Interviewer: Which surface of the target, a DUF866 domain protein, does this nanobody cover? Here are the sequences.

Target: MLSLILSAELTGVTGLRPQDSEEDPYYYTFKVQCTSCRETHPNWVSFNRFEQHEIPGSRGEANFVWKCRLCQKTHSASILAAPTAYADDEKRKGKKVIDLDCRGLEFTEFKPDGDWEAKGVESSTAFTGIDLADGEWYDYDEKAGDEVAIKEIAWDVKRA

Starting nanobody: QVQLQESGGGLVQPGGSLRLSCAASGFTFDDYSMNWVRQAPGEGREWVSSINDFGDLKYYADSVKGRFTIARDNVKNTLYLLMDSLKSDDTAVYYCARLPYYYTSKRLDRFSWGQGTQVTVSS

Co-folded model of the target and the binder:
Amino acid sequence: MLSLILSAELTGVTGLRPQDSEEDPYYYTFKVQCTSCRETHPNWVSFNRFEQHEIPGSRGEANFVWKCRLCQKTHSASILAAPTAYADDEKRKGKKVIDLDCRGLEFTEFKPDGDWEAKGVESSTAFTGIDLADGEWYDYDEKAGDEVAIKEIAWDVKRA
Amino acid sequence: QVQLQESGGGLVQPGGSLRLSCAASGFTFDDYSMNWVRQAPGEGREWVSSINDFGDLKYYADSVKGRFTIARDNVKNTLYLLMDSLKSDDTAVYYCARLPYYYTSKRLDRFSWGQGTQVTVSS
């Protein structure tokens, strides 16, 4: 079991999480590596926690099915639960976003492509469509009358 | 720049067959999975089929399973869709599509698209 870990400095916002529902799923984007031959796929891979794909030669399904170019074995990964929100009081501590059930593969790097959401700490002002690709995000909370930010964003993929 | 150019559409009778082609350029074709998507008149776009970078892991929408075959030629940088037992419901513009990442997906808002080729199935 691997976990995607987020750490960030939140100013004026809390509850940072991917925008993720069955109707509009979040697509997690990773670098993938075969655990047997250590071959890394040359392109980023992306998948969500809702779509299921058949695993060749198996009765099972997974969210992500991938064949290693070197050993030619088929590997899989699944996301078993909804993402966990990151709170403003975490103070850059690493916290799990999702757990990944990986079979024969590892994810070595994450990038936060796609839309994130958060809310104003006191105001509950909704912030949607948050783009974290540049490692930081700034906006203004009209209700609170103050600037908000997400900074010092770091990602890790660790054994749970 | 990503360029995708579809061809091979046309008018066919129900039960007929067609072979669509998509010439790809502007990217390293064999590093990506590839997709076919269609759009019927007055409808949203519908994912049809996906194929992995090797060309051996293939997925199909339930509506086309057993009738359509996706294939690719990584030497010629060409994607194919072989359509058999065509029905009137298959009438649509068919698009060759690529995601920015290696992945099969039904979610359409992230694709780079070709211009499309019209397939019309009528008696």

Designer: It covers several strands and their neighbouring loops. The binder's CDR3 lies along the target strand from Trp44 to Ser46 and reaches Tyr27 and Asp113, while CDR1 and CDR2 offer acidic side chains to the target's Lys67 and Arg69. Numbering is sequential along each chain, with no antibody scheme. All structures and binding outcomes here are computed predictions, not measurements.

Interviewer: What does threonine in place of the binder's Ser105 do?

Designer: It is predicted to be harmless, with no gain. This CDR3 residue keeps its hydrogen bond to target Tyr27, though hydrogen bonds elsewhere to target His41 and Glu51 are lost. Serine stays.

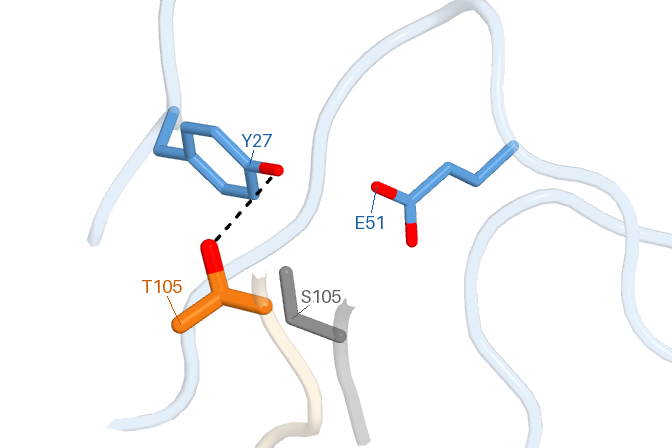
Threonine in place of Ser105 near target Tyr27 and Glu51, with the old side chain gray, the new one orange and target residues blue. Throughout, dashed lines are the polar contacts of just the one model drawn; the discussion ignores those that don't recur across predictions.

Interviewer: And tryptophan in place of Asp53, in CDR2?

Designer: That mutant is predicted to bind far more weakly than the start. Aspartate makes a hydrogen bond to target His41 and a salt bridge to Arg69. Tryptophan yields no reliable bound structure, so blaming its bulk or lack of charge is an inference.

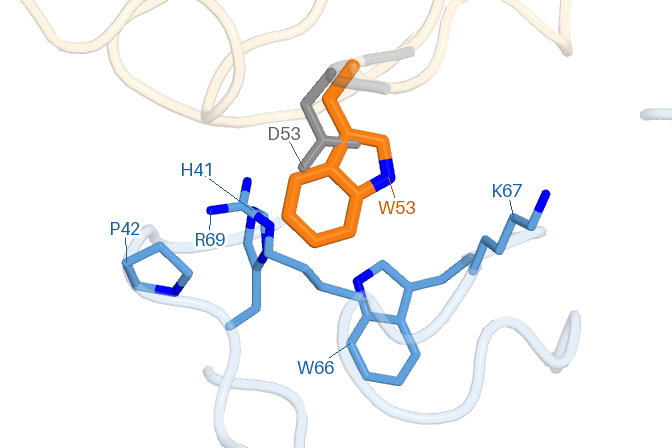
Tryptophan in place of Asp53, with target His41, Trp66 and Arg69 among the residues drawn.

Interviewer: How about aspartate in place of Tyr101, in CDR3?

Designer: It is expected to hurt. The tyrosine rests against target Thr29, Trp44, Ser46, Lys111 and Asp113, and hydrogen-bonds to Asp113. The mutant cannot be placed with confidence, but a small acid probably cannot cover that patch.

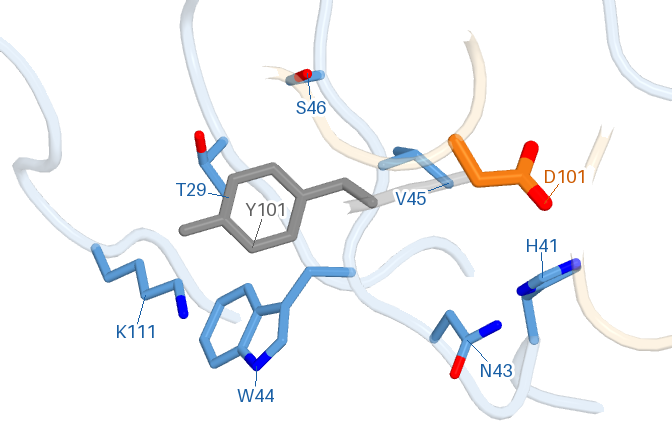
Aspartate in place of Tyr101, near target Thr29, Trp44, Ser46 and Lys111.

Interviewer: What happens with serine in place of Asp53?

Designer: Binding is predicted to be weaker. Serine can form hydrogen bonds but cannot replace the salt bridge to target Arg69. Its own contacts are unknown, because the modelled complex is uncertain.

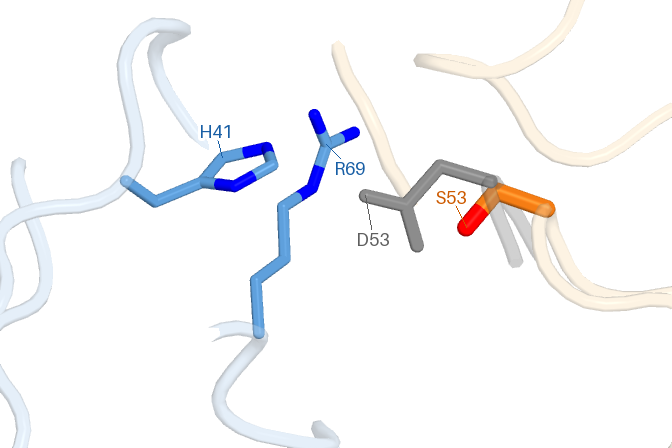
Serine in place of Asp53, beside target His41 and Arg69.

Interviewer: And glutamate in place of Asp53?

Designer: This mutation is also predicted to be harmful, again without a dependable structure. Glutamate keeps the charge and adds one carbon, which suggests that length matters beside target His41 and Arg69. The start remains the best design so far.

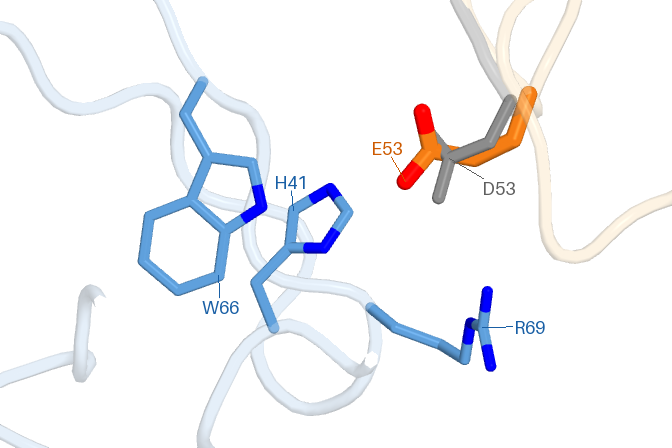
Glutamate in place of Asp53, with target His41, Trp66 and Arg69.

Interviewer: What about lysine in place of Pro100, in CDR3?

Designer: It is expected to help, and this mutant becomes the best design so far. Proline only grazes target Asn43, whereas lysine forms a salt bridge with target Asp113. The binder's neighbouring Tyr101 also gains a hydrogen bond to target Lys111, so both contacts may contribute.

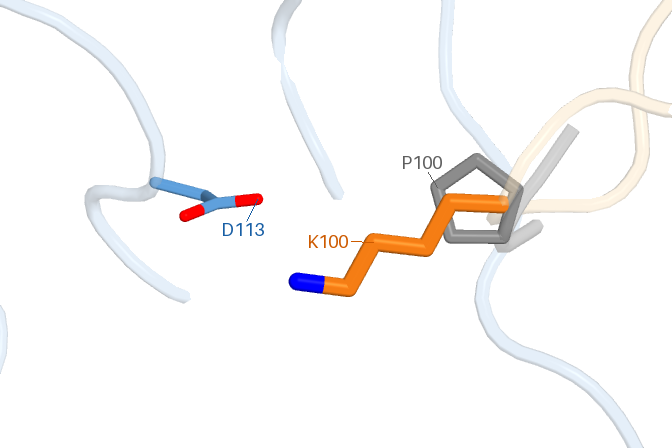
Lysine in place of Pro100, with target Asp113.

Interviewer: On that background, what does glycine in place of Tyr103 do?

Designer: The mutant is predicted to bind more tightly, so glycine is carried forward. The tyrosine lies against target Tyr27 and Ser46, while glycine hardly reaches Ser46. Binder Arg107 gains contact with target Glu51, and binder Tyr102 loses contact with target Trp66. These changes don't clearly explain the gain; perhaps glycine lets CDR3 settle more comfortably.

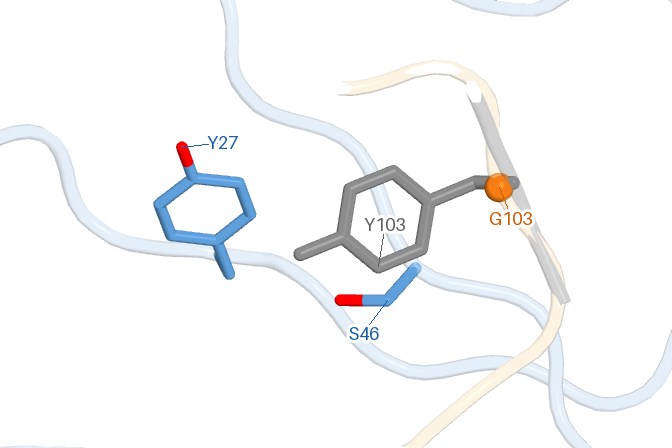
Glycine in place of Tyr103, beside target Tyr27 and Ser46.

Interviewer: And glycine in place of Tyr101?

Designer: That is expected to hurt relative to the best design so far. The ring's packing and its hydrogen bonds to target Lys111 and Asp113 vanish, and glycine holds no lasting contact. The binder shifts, rearranging contacts around target Asn43 and losing the salt bridge from its Asp56 to target Lys67. Tyr101 seems to anchor the whole arrangement.

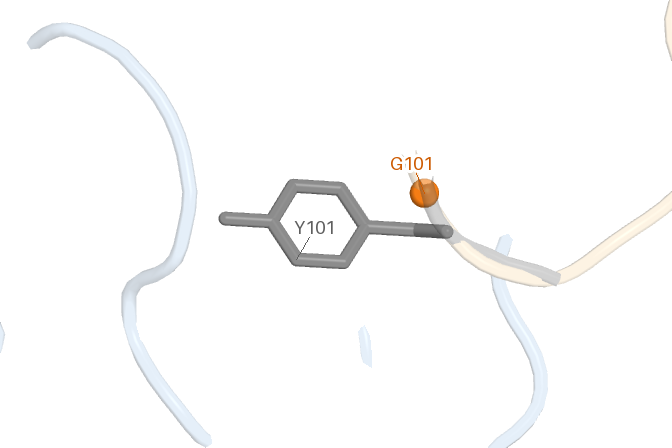
Glycine in place of Tyr101, with the old binder laid onto the new pose and no target residue close enough to draw.

Interviewer: How does lysine in place of Ser105 fare?

Designer: It is predicted to be very harmful. By now serine hydrogen-bonds to target Tyr27 and Glu51, whereas lysine merely brushes those two and His53. Binder Arg107 also loses its hold on target Glu23 and Pro25. Since threonine is tolerated earlier, this spot seems to suit a small hydroxyl side chain.

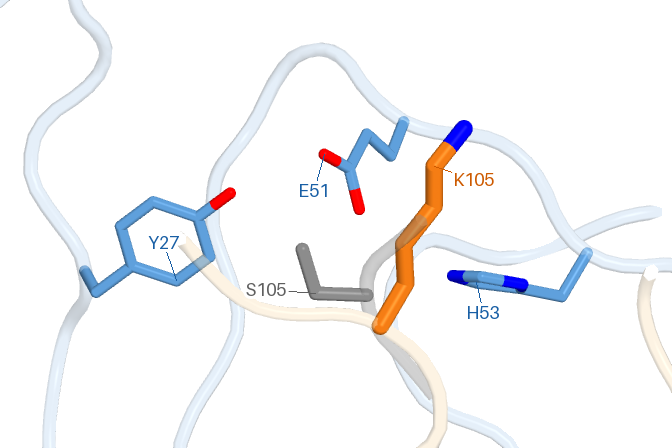
Lysine in place of Ser105, with target Tyr27, Glu51 and His53.

Interviewer: What about lysine in place of Arg110, also in CDR3?

Designer: Predicted binding is about the same. Either long, positive side chain leans on target Tyr27, so that contact apparently doesn't require arginine. Arg110 stays.

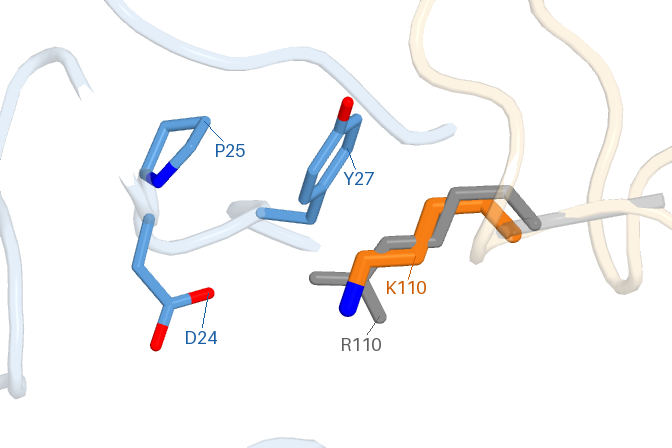
Lysine in place of Arg110, near target Asp24, Pro25 and Tyr27.

Interviewer: And arginine in place of Tyr101?

Designer: Much weaker binding is predicted. One might imagine arginine pairing with target Asp113, but no trustworthy complex emerges. Together with the aspartate and glycine mutants, this suggests that the site favors tyrosine's combination of a flat ring and a hydroxyl.

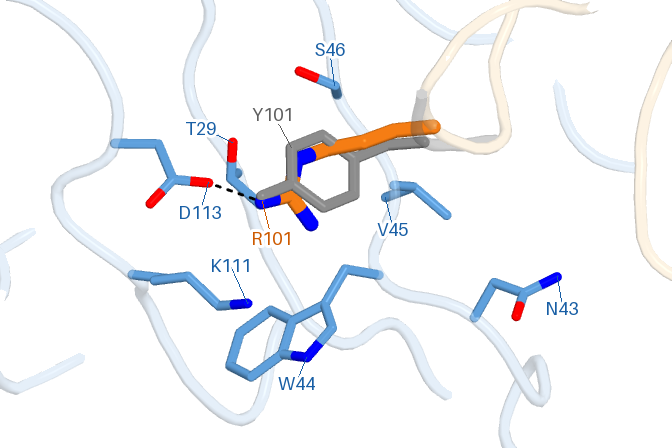
Arginine in place of Tyr101, near target Thr29, Trp44, Lys111 and Asp113.

Interviewer: What does tryptophan in place of Tyr102 do?

Designer: It is expected to hurt a great deal. This CDR3 tyrosine sits against target His41, Val45 and Phe64, and its backbone pairs with that of Trp44 and Ser46. Tryptophan keeps all this and adds target Trp66, but binder Asp53 loses its hydrogen bond to His41. The larger ring may disturb its surroundings, though the contacts explain so large a drop only partly.

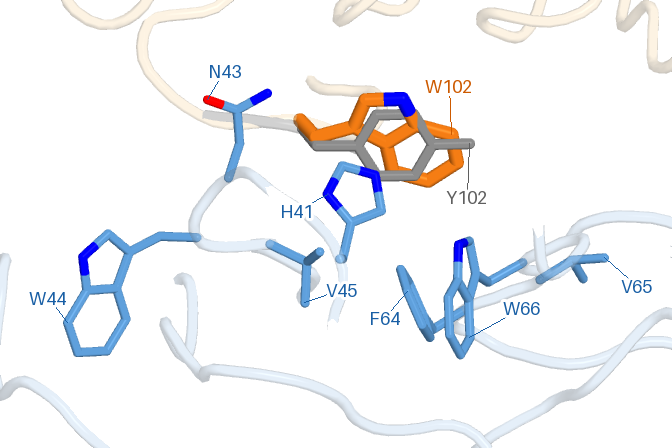
Tryptophan in place of Tyr102, near target His41, Val45, Phe64 and Trp66.

Interviewer: How about glutamine in place of Asp53?

Designer: This mutant is predicted to bind far more weakly. At this stage aspartate's contact is a hydrogen bond to target His41, and glutamine makes one too, so the contacts don't explain it. Across the replacements here, the likeliest reading is that both short length and negative charge matter.

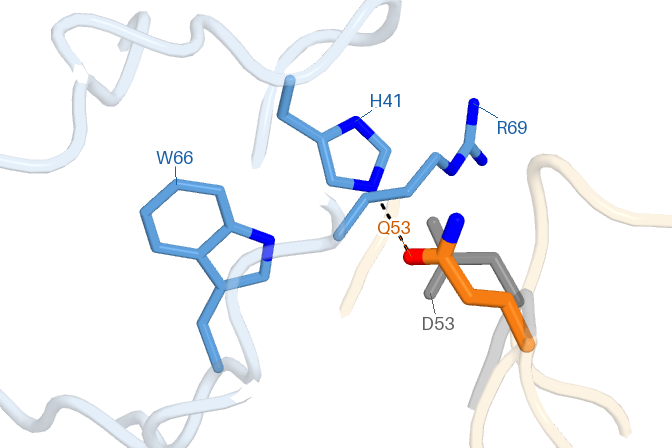
Glutamine in place of Asp53, with target His41, Trp66 and Arg69.

Interviewer: And glutamate in place of Asp56, in CDR2?

Designer: It is expected to make little difference. Both acids lie against target Lys67 and form a salt bridge with it, perhaps because the flexible lysine accommodates either length. Aspartate is retained.

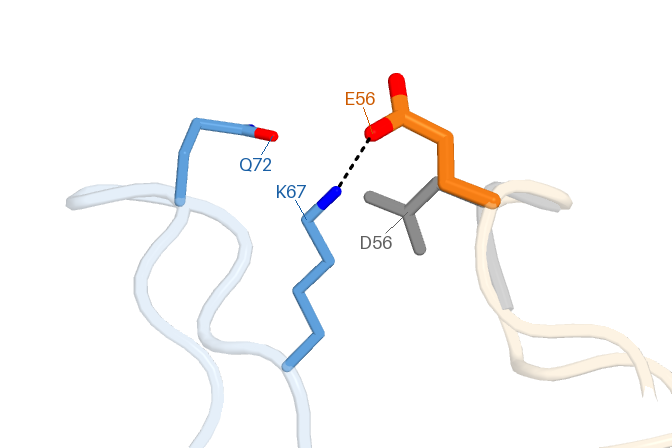
Glutamate in place of Asp56, with target Lys67 and Gln72.

Interviewer: What happens with phenylalanine in place of Thr104, in CDR3?

Designer: The mutant is predicted to bind much more tightly and becomes the best design so far. Threonine hydrogen-bonds to target His53 through both backbone and side chain. Phenylalanine keeps the backbone bond and lays its ring against the histidine. That packing plausibly outweighs the lost side-chain bond and the lost packing between binder Ser105 and target Tyr27.

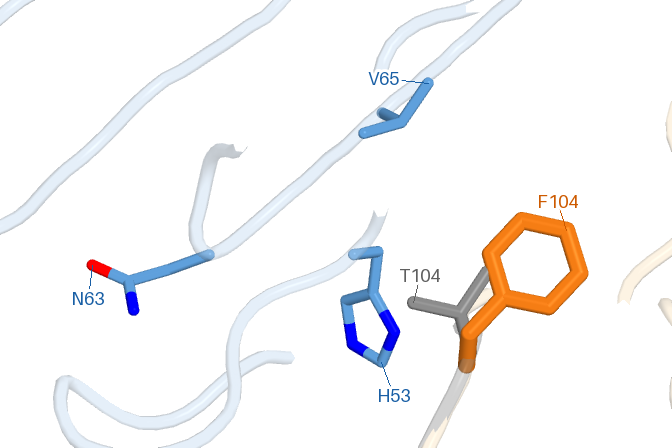
Phenylalanine in place of Thr104, with target His53, Asn63 and Val65.

Interviewer: And aspartate in place of Phe54, in CDR2?

Designer: The mutation is predicted to be neutral. Packing against target Arg69 gives way to a salt bridge with it, apparently an even trade. Phenylalanine stays.

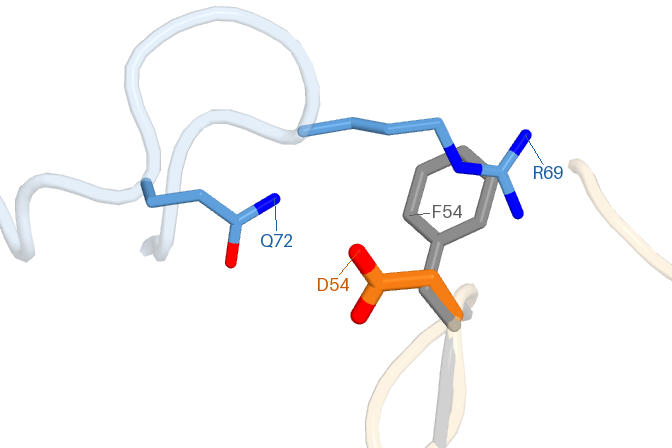
Aspartate in place of Phe54, with target Arg69 and Gln72.

Interviewer: Which design comes out best overall?

Designer: The one with lysine in place of Pro100, glycine in place of Tyr103 and phenylalanine in place of Thr104. It is predicted to bind far more tightly than the start, with a confidently modelled interface.

Its sequence is: QVQLQESGGGLVQPGGSLRLSCAASGFTFDDYSMNWVRQAPGEGREWVSSINDFGDLKYYADSVKGRFTIARDNVKNTLYLLMDSLKSDDTAVYYCARLKYYGFSKRLDRFSWGQGTQVTVSS

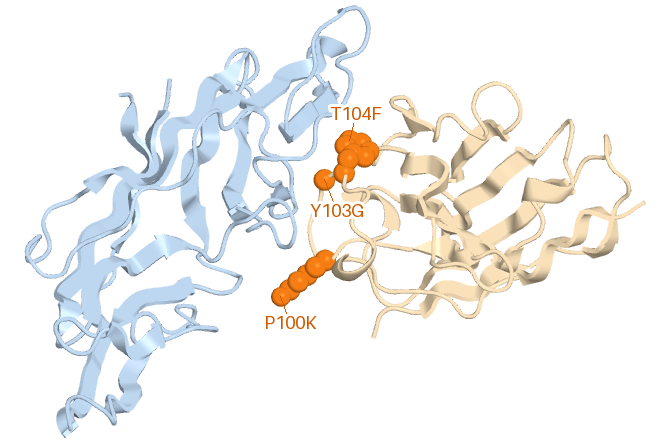
The whole final complex, with the target pale blue, the binder pale orange and the side chains that differ from the start as orange spheres.

Interviewer: So what does this target want from a binder?

Designer: The predictions favor an interface built on two CDR3 tyrosines: Tyr101 across the target patch around Trp44 and Asp113, and Tyr102 paired with the target strand. Around them, they favor a lysine at 100 for target Asp113, glycine over tyrosine at 103, an aromatic ring at 104 for target His53, and a small hydroxyl at 105 for target Tyr27 and Glu51. In CDR2, they favor aspartate specifically at 53, beside target His41.

There is more freedom elsewhere on the binder: phenylalanine or aspartate at 54, either acid at 56, and arginine or lysine at 110. The predictions argue against replacing Asp53 or Tyr101, enlarging Tyr102 to tryptophan, or putting a long, positive side chain at 105.